Q: A loop tyrosine on RP549, an uncharacterized protein from Rickettsia prowazekii, meets both CDR2 and CDR3 of a designed nanobody.

The target sequence is: MKEKNILFFFSFLINYLDNLSKNFCFRDYISFELNLLAETGYKLDLTKCCVSHVTTDLTYVSPKSARALSYKVGKPYRDKLLILPKFLLAKDSEITLEEKKQALTLTNYFFNRYLFHNNRQVKAREEFIEYITNI

The starting binder is: QLQLQESGPGLVKPSETLSLTCTVSGGPVVSSTHASGWIRQPPGKGLEWIGHIQDKGTTVYNPSLENRVTISVDTSKNQFSLKLSSVTAADTAVYYCARLDDDTFSFDHRGQGTLVTVSS

Predicted complex (target, then binder):
């Protein structure tokens, strides 16, 4: 990893962790995780259904392609798909406990598949997630 | 090597039913990893997904067409078909049969396409 990339990564992470200790916002945390995936080359495309190209009723994410699917297209495949939590599509909606679990499941999948290179990184995130889900 | 070939009439009168068949060779017409489907490209426009059928017989159709479209499979002939009822000039397009990879949701293979013109 080049020196500038390392400094940018740690600065980004430290900034987010410090702010979480003062004023935790789950929506901001999930946005941080999605942005980190995007900055490292693994951006999710949640703008439209990748089959029908509709922009409404987006309900699932393909784990293999990282692209959204509408309810109608995705329903027959739901056992293979991740859930796209509704709060990611609506900025002011209240976030349910189930939606928090769905969002963390979504980002966990892509972190483990693409971003983490060793078990220490995985465990560090797991410990942090346990902390924020128990507060 | 998997190949798909469209067949059917190139000219259909308004209000009639457009009927196409896709013959698949080099592999099964449906499988646990691939669905069979139809896409079309109207003149001067992008590709439009029509629908697809899975190996269990489940169909998924474009909502804008679903009241007029039927996709079916005949595994004994290794073929699948499209019927689009009540056609108008807006249904003039190049029609492609295609395979949908149901893990990536991309169309991996498609036929050469066949122009269907709806005209009096």
């Amino acid at each position: 990893m080049k020196e500038k990339n390392i400094l940018f990564f740690f600065s980004f992470l430290i900034n987010y962790l410090d702010n979480l200790s003062k004023n935790f916002c789950f929506r901001d945390y999930i946005s941080f995780e999605l942005n980190l995936l995007a900055e490292t080359g693994y951006k999710l495309d949640l703008t439209k259904c990748c089959v029908s190209h509709v922009t409404t009723d987006l309900t699932y994410v393909s784990p293999k392609s990282a692209r959204a699917l509408s309810y109608k297209v995705g329903k027959p495949y739901r056992d293979k798909l991740l859930i796209l939590p509704k709060f990611l599509l609506a900025k002011d909606s209240e976030i349910t406990l189930e939606e928090k679990k769905q969002a963390l499941t979504l980002t966990n999948y892509f972190f483990n598949r693409y971003l983490f290179h060793n078990n220490r990184q995985v465990k560090a995130r797991e410990e942090f997630i346990e902390y924020i889900t128990n507060i | 090597q998997l190949q798909l070939q469209e067949s059917g009439p190139g000219l259909v009168k308004p209000s009639e039913t457009l009927s196409l068949t896709c013959t698949v060779s080099g592999g099964p017409v449906v499988s646990s990893t691939h669905a069979s489907g139809w896409i079309r490209q109207p003149p001067g426009k992008g590709l439009e997904w029509i629908g697809h059928i899975q190996d269990k017989g489940t169909t998924v159709y474009n909502p804008s067409l679903e009241n007029r479209v039927t996709i079916s499979v005949d595994t004994s002939k290794n073929q699948f078909s499209l019927k689009l009822s009540s056609v108008t000039a807006a249904d003039t397009a190049v029609y492609y049969c295609a395979r949908l990879d149901d893990d990536t949701f991309s169309f991996d293979h498609r036929g050469q396409g066949t122009l269907v013109t709806v005209s009096s």

How do they fit together?

A: With each chain numbered sequentially, not by an antibody scheme, that tyrosine is target Tyr77. Binder His52 hydrogen-bonds to it, and binder Gln54, Asp102 and Phe105 lie against it. All structures and effects here are computed, not measured. Each step is compared with the template, meaning the best design so far.

Q: Binder Ala35 in CDR1 only grazes target Tyr77. What does A35F do?

A: Predicted affinity falls. The complex has no reliable modelled arrangement, so a lack of room for the ring is only a guess.

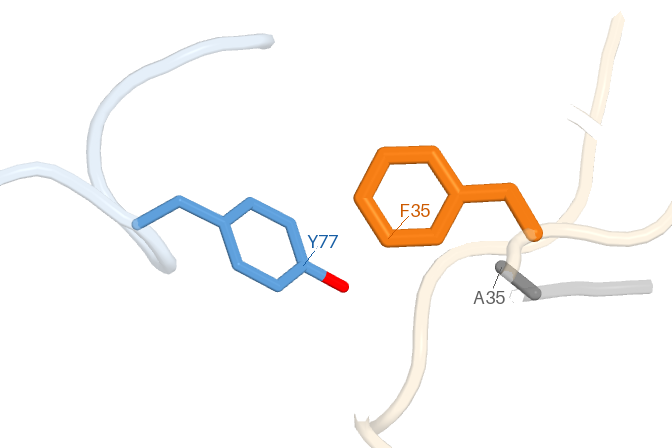
A35F beside target Tyr77, with the old side chain gray, the new one orange and target residues blue. These views use one predicted model apiece and draw its polar contacts as dashes; a bond that most other predictions lack is treated as absent in the text.

Q: In CDR3, binder Thr104 rests against target Lys64 and makes a backbone hydrogen bond to Arg67. What about T104Q?

A: Predicted binding is essentially unchanged, and the template stays. Gln104 keeps the backbone bond but loses the Lys64 contact. Elsewhere, binder His52 and Gln54 trade target Tyr77 for Val73 and Pro76 respectively, among other shifts that may balance out.

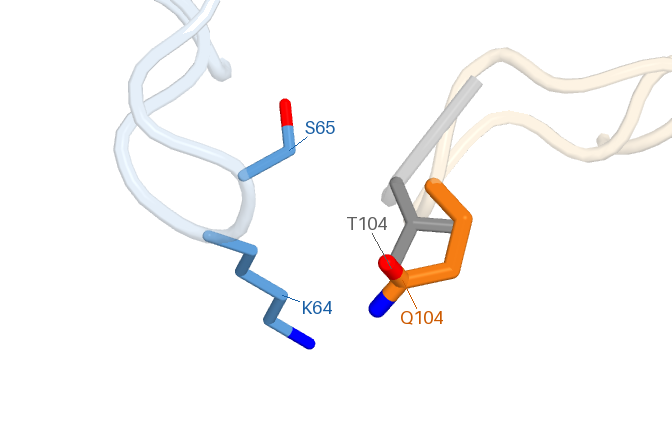
T104Q with target Lys64 and Ser65.

Q: Binder Leu100, also in CDR3, has only marginal contact with target Tyr77. How does L100R fare?

A: It is predicted to weaken binding. The nanobody's placement becomes uncertain, perhaps because a long, charged side chain is hard to accommodate there.

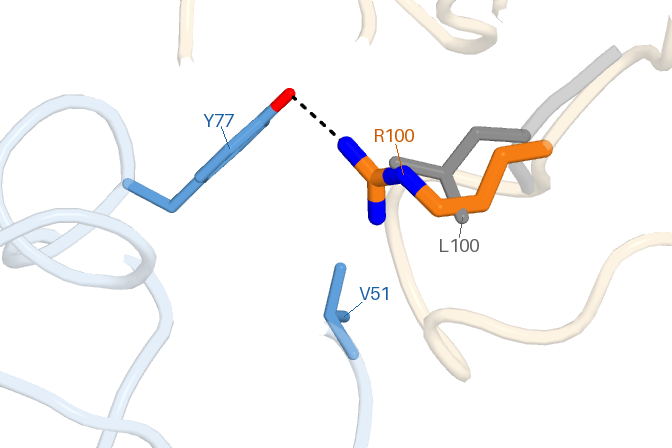
L100R with target Val51 and Tyr77.

Q: Binder Phe105 sits among target Cys50, Val51, Ser62, Leu69, Tyr77 and Leu81. What happens with F105Y?

A: The predicted effect is negative, and no dependable binding geometry emerges. The pocket is largely nonpolar, so the added hydroxyl may lack space or a hydrogen-bonding partner.

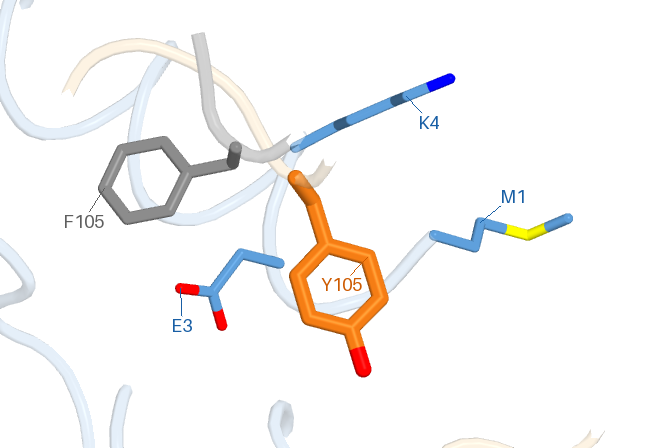
F105Y, with the old binder overlaid on the new pose and target Met1, Glu3 and Lys4 drawn.

Q: And T58F, where the binder's CDR2 threonine leans on target Pro76?

A: Predicted binding is reduced. The modelled complex is too uncertain to give new contacts, though an aromatic ring may be too bulky beside the proline.

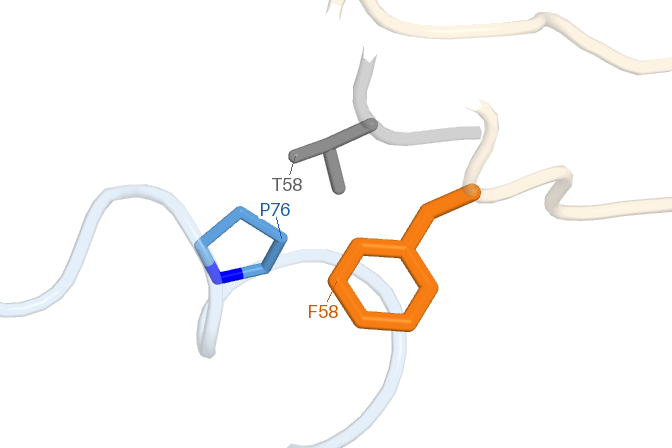
T58F with target Pro76.

Q: What if L100E puts an acid in place of the binder leucine at the edge of target Tyr77?

A: That is predicted to be damaging, with no settled position for the nanobody. Since both charges are unfavorable, the cost may come from burying a charge of either sign.

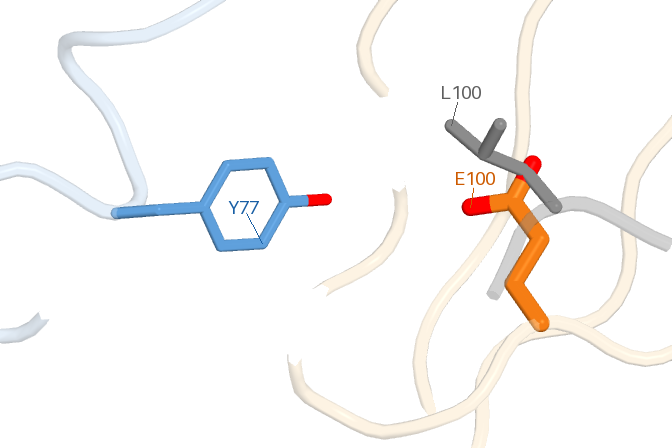
L100E with target Tyr77.

Q: T104A trims the binder threonine that touches target Lys64. What follows?

A: The change is predicted to be tolerated, but is not carried forward. Ala104 retains the backbone bond to target Arg67, while the Lys64 contact goes, as does binder Asp103's salt bridge to target Lys80. Together with T104Q, this suggests the backbone matters more here than the side chain.

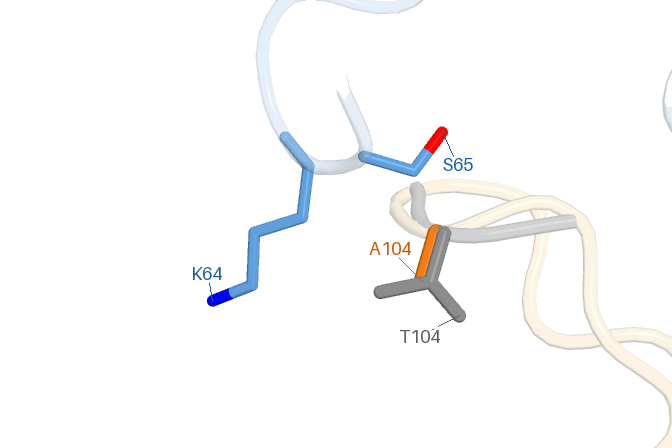
T104A with target Lys64 and Ser65.

Q: Binder Gln54 in CDR2 lies against target Tyr77. What is the effect of Q54F?

A: Predicted affinity falls, and the fit between the chains is left unresolved. Aromatic rings can stack, but this position may not offer the space or angle for it.

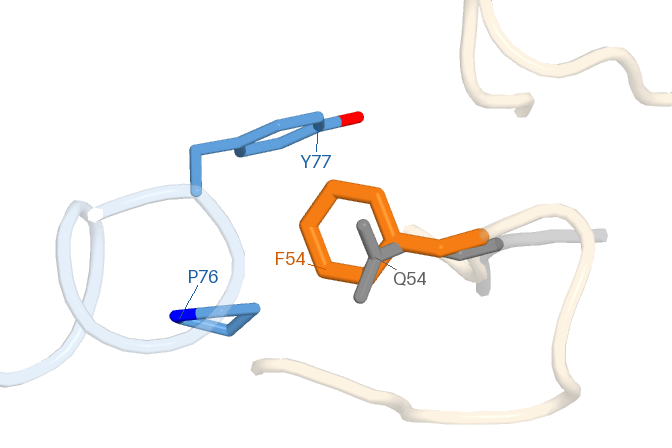
Q54F with target Pro76 and Tyr77.

Q: From CDR3, binder Asp102 also touches target Tyr77. How about D102Y?

A: It is predicted to weaken binding. There are no trustworthy contacts to explain why, although tyrosine could crowd a place that suits a short polar residue.

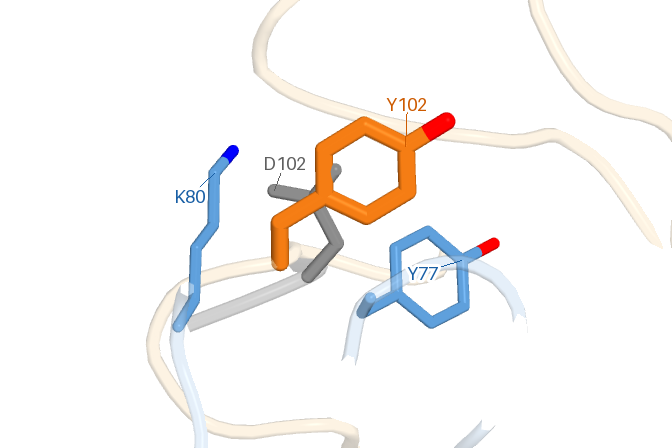
D102Y with target Tyr77 and Lys80.

Q: Q54L replaces the binder glutamine next to target Tyr77 with leucine. What does that give?

A: Predicted affinity rises sharply, and this design becomes the template. Leu54 lies against the same tyrosine, so no new partner accounts for the gain. A branched, nonpolar side chain probably covers the ring without burying an amide or needing as much room as phenylalanine.

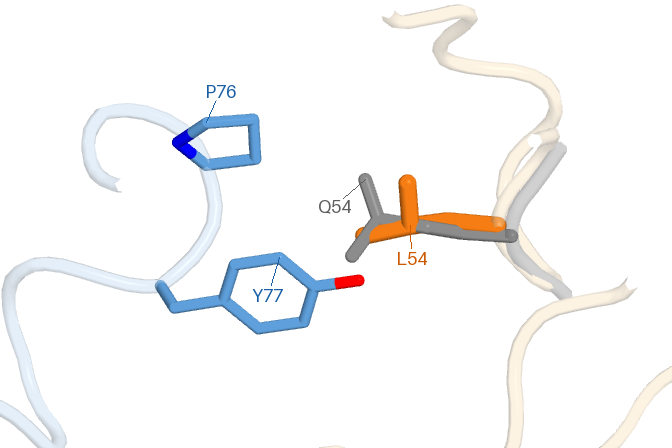
Q54L with target Pro76 and Tyr77.

Q: In this template, binder Phe105 contacts target Val51, Ser62, Leu69, Tyr77 and Leu81. What does F105V do?

A: Predicted binding is slightly reduced. Val105 reaches only Leu69 and Tyr77, and binder His52 and Asp103 lose hydrogen bonds. New backbone bonds, from binder Asp102 to target Lys80 and binder Thr104 to target Ser62, may partly compensate for the emptier pocket.

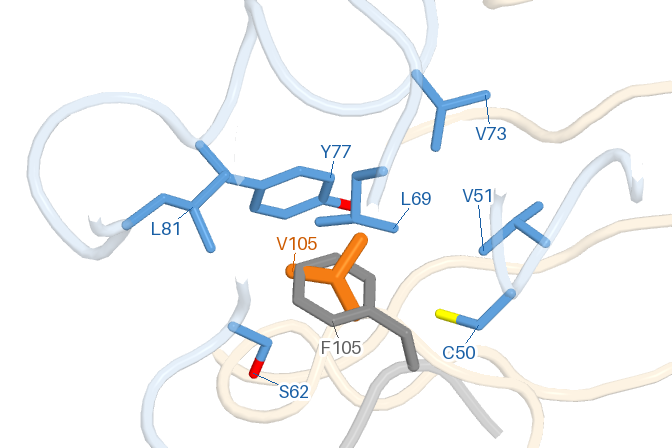
F105V with target Cys50, Val51, Ser62, Leu69, Val73, Tyr77 and Leu81.

Q: And F105L, with leucine replacing the binder's ring in that same pocket?

A: The predicted effect is negative. Leu105 also touches only target Leu69 and Tyr77, and binder Thr104 loses its backbone bond to target Arg67. Leucine seems to underfill the pocket without the compensation modelled for valine.

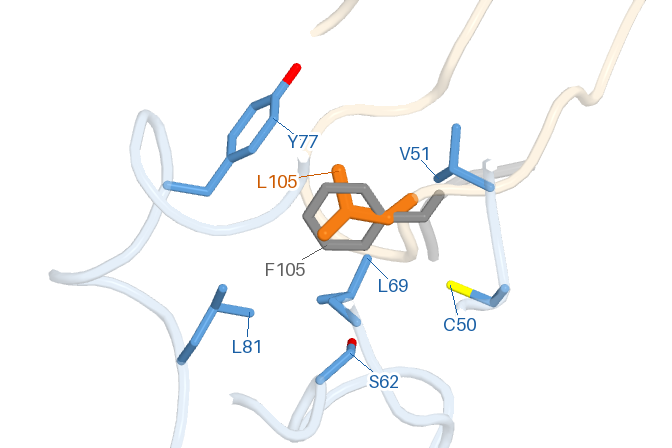
F105L with target Cys50, Val51, Ser62, Leu69, Tyr77 and Leu81.

Q: What about exchanging that pocket phenylalanine for lysine, F105K?

A: Predicted affinity falls steeply, and the nanobody can no longer be placed with confidence. The likely cause is the cost of taking a charged amine out of water and into nonpolar surroundings.

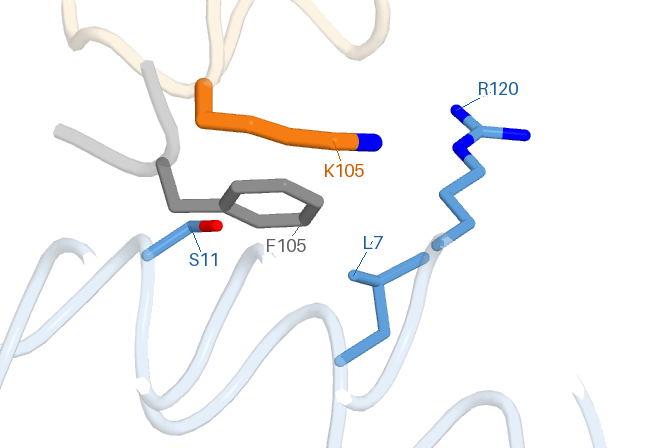
F105K, with the old binder overlaid on the new pose and target Leu7, Ser11 and Arg120 drawn.

Q: F105M offers the same pocket a flexible, nonpolar side chain. How does it compare?

A: It is predicted to be damaging, so Phe105 stays. Met105 reaches target Val51, Leu69 and Tyr77 but misses Ser62 and Leu81, and binder Asp103 and Thr104 lose their backbone bonds to target Ser62 and Arg67. The ring may both fill the pocket and position the neighboring loop.

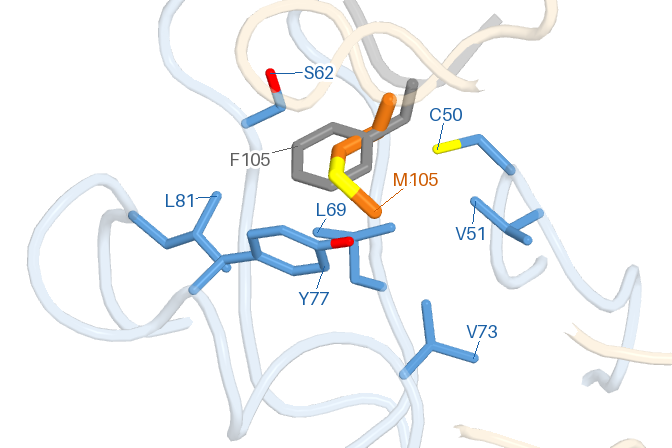
F105M with target Cys50, Val51, Ser62, Leu69, Val73, Tyr77 and Leu81.

Q: Binder Asp102 now touches target Tyr77 and forms a salt bridge with Lys80. What happens when D102N removes its charge?

A: Predicted binding is improved, and Asn102 joins Leu54 in the template. It stays against Tyr77, gains a hydrogen bond to it, and meets Lys80 through a backbone hydrogen bond. The amide can donate as well as accept hydrogen bonds, and the new bonds apparently outweigh the lost salt bridge.

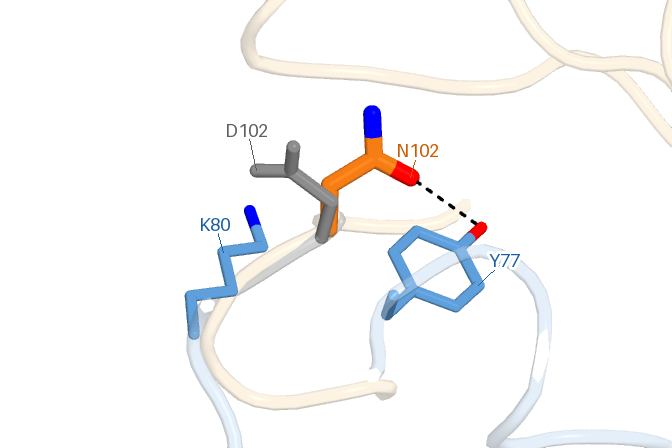
D102N with target Tyr77 and Lys80.

Q: Binder Leu100 just brushes target Val51 and Tyr77. What comes of L100I?

A: Predicted binding is about the same, and the template keeps leucine. Ile100 has no consistent target contact, binder Val60 leaves target Lys72, and binder Thr104 loses a backbone bond to target Ser65. Given the charged variants, nonpolar character may matter more here than exact shape.

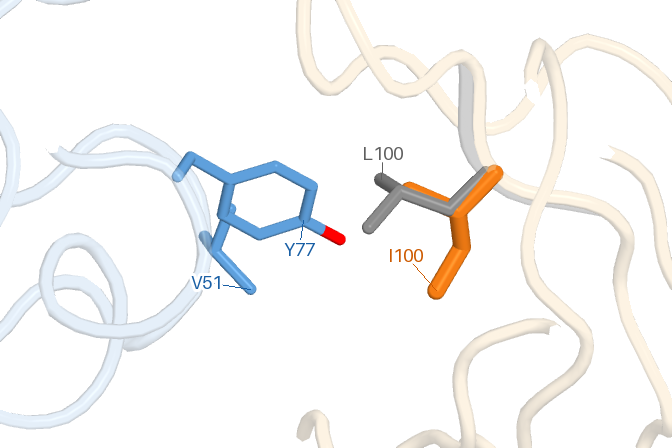
L100I with target Val51 and Tyr77.

Q: What does L54N do to the design, with binder Leu54 currently resting on target Tyr77?

A: Predicted affinity falls. Asn54 hardly reaches the tyrosine, and binder His52 loses its hydrogen bond to it. Binder Asp103 and Phe105 also lose some packing, though binder Phe107 picks up target Val51. A shorter, polar side chain seems a poor substitute for leucine against the ring.

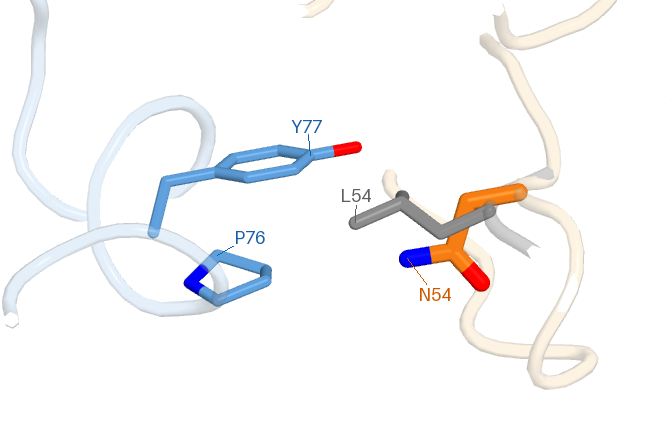
L54N with target Pro76 and Tyr77.

Q: Binder Ser106 in CDR3 is only just within reach of target Arg67. How does S106D turn out?

A: It is predicted to strengthen binding and enters the template. Asp106 forms a salt bridge with Arg67, which probably explains the gain, since a carboxylate complements the arginine's positive charge as a hydroxyl cannot.

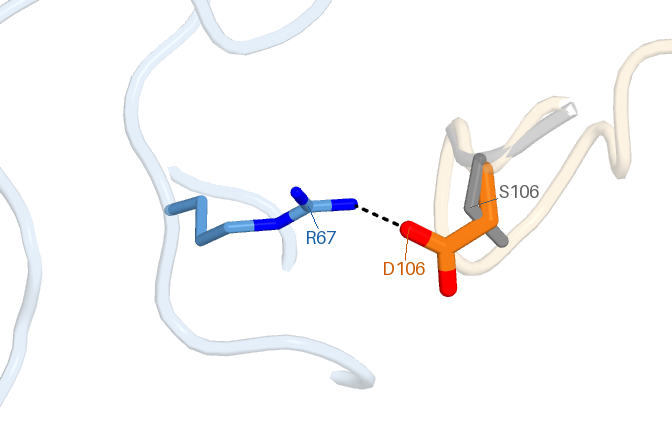
S106D with target Arg67.

Q: And T58I, at the binder threonine that lies against target Pro76?

A: Predicted binding is effectively unchanged, so Thr58 remains. Ile58 touches the same proline. Both residues branch close to the backbone, and that compact shape may fit where phenylalanine does not.

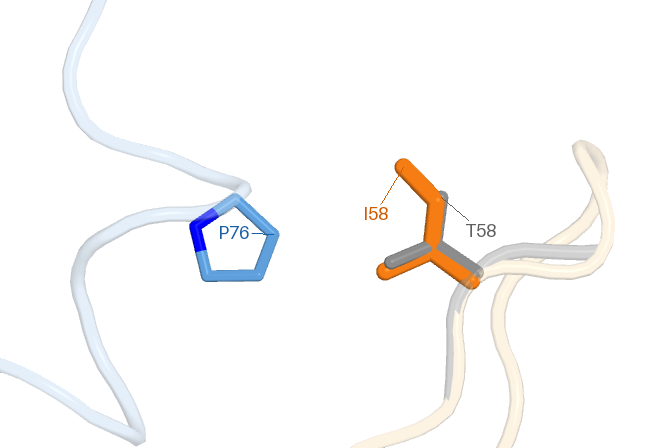
T58I with target Pro76.

Q: Which design is best overall?

A: The one carrying Q54L, D102N and S106D. Its predicted binding is greatly improved over the start, and its interface is modelled with confidence.

Its sequence is: QLQLQESGPGLVKPSETLSLTCTVSGGPVVSSTHASGWIRQPPGKGLEWIGHILDKGTTVYNPSLENRVTISVDTSKNQFSLKLSSVTAADTAVYYCARLDNDTFDFDHRGQGTLVTVSS

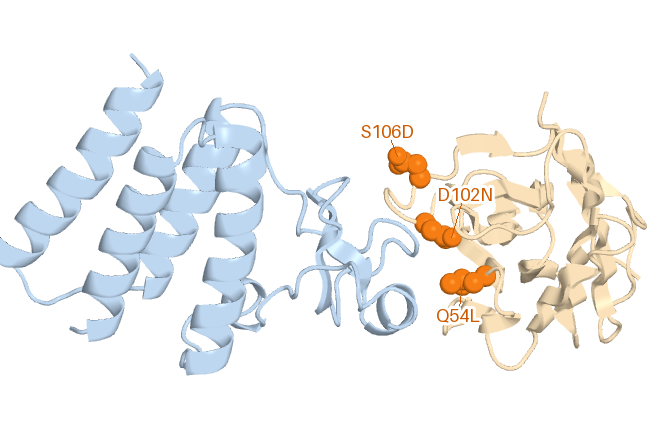
The whole final complex, with the target pale blue, the binder pale orange and the side chains that differ from the start as orange spheres.

Q: What does this target want from a binder?

A: The predictions favor surrounding target Tyr77 with moderately sized side chains: nonpolar leucine at binder position 54, the largest gain, and hydrogen-bonding asparagine at 102. They favor phenylalanine at 105 over every replacement tried for the adjacent pocket, and aspartate at 106 facing target Arg67.

Binder position 104 seems to work through its backbone and accepts threonine, glutamine or alanine. Position 58 takes threonine or isoleucine, and 100 takes leucine or isoleucine. Binder Trp49, His52, Val60, Pro63, Glu66 and Asp103 also form part of the modelled interface, but no step tests them.

The predictions argue against aromatic bulk at binder positions 35, 54, 58 and 102, a polar amide at 54, either charge at 100, and a hydroxyl, a positive charge or a smaller side chain at 105.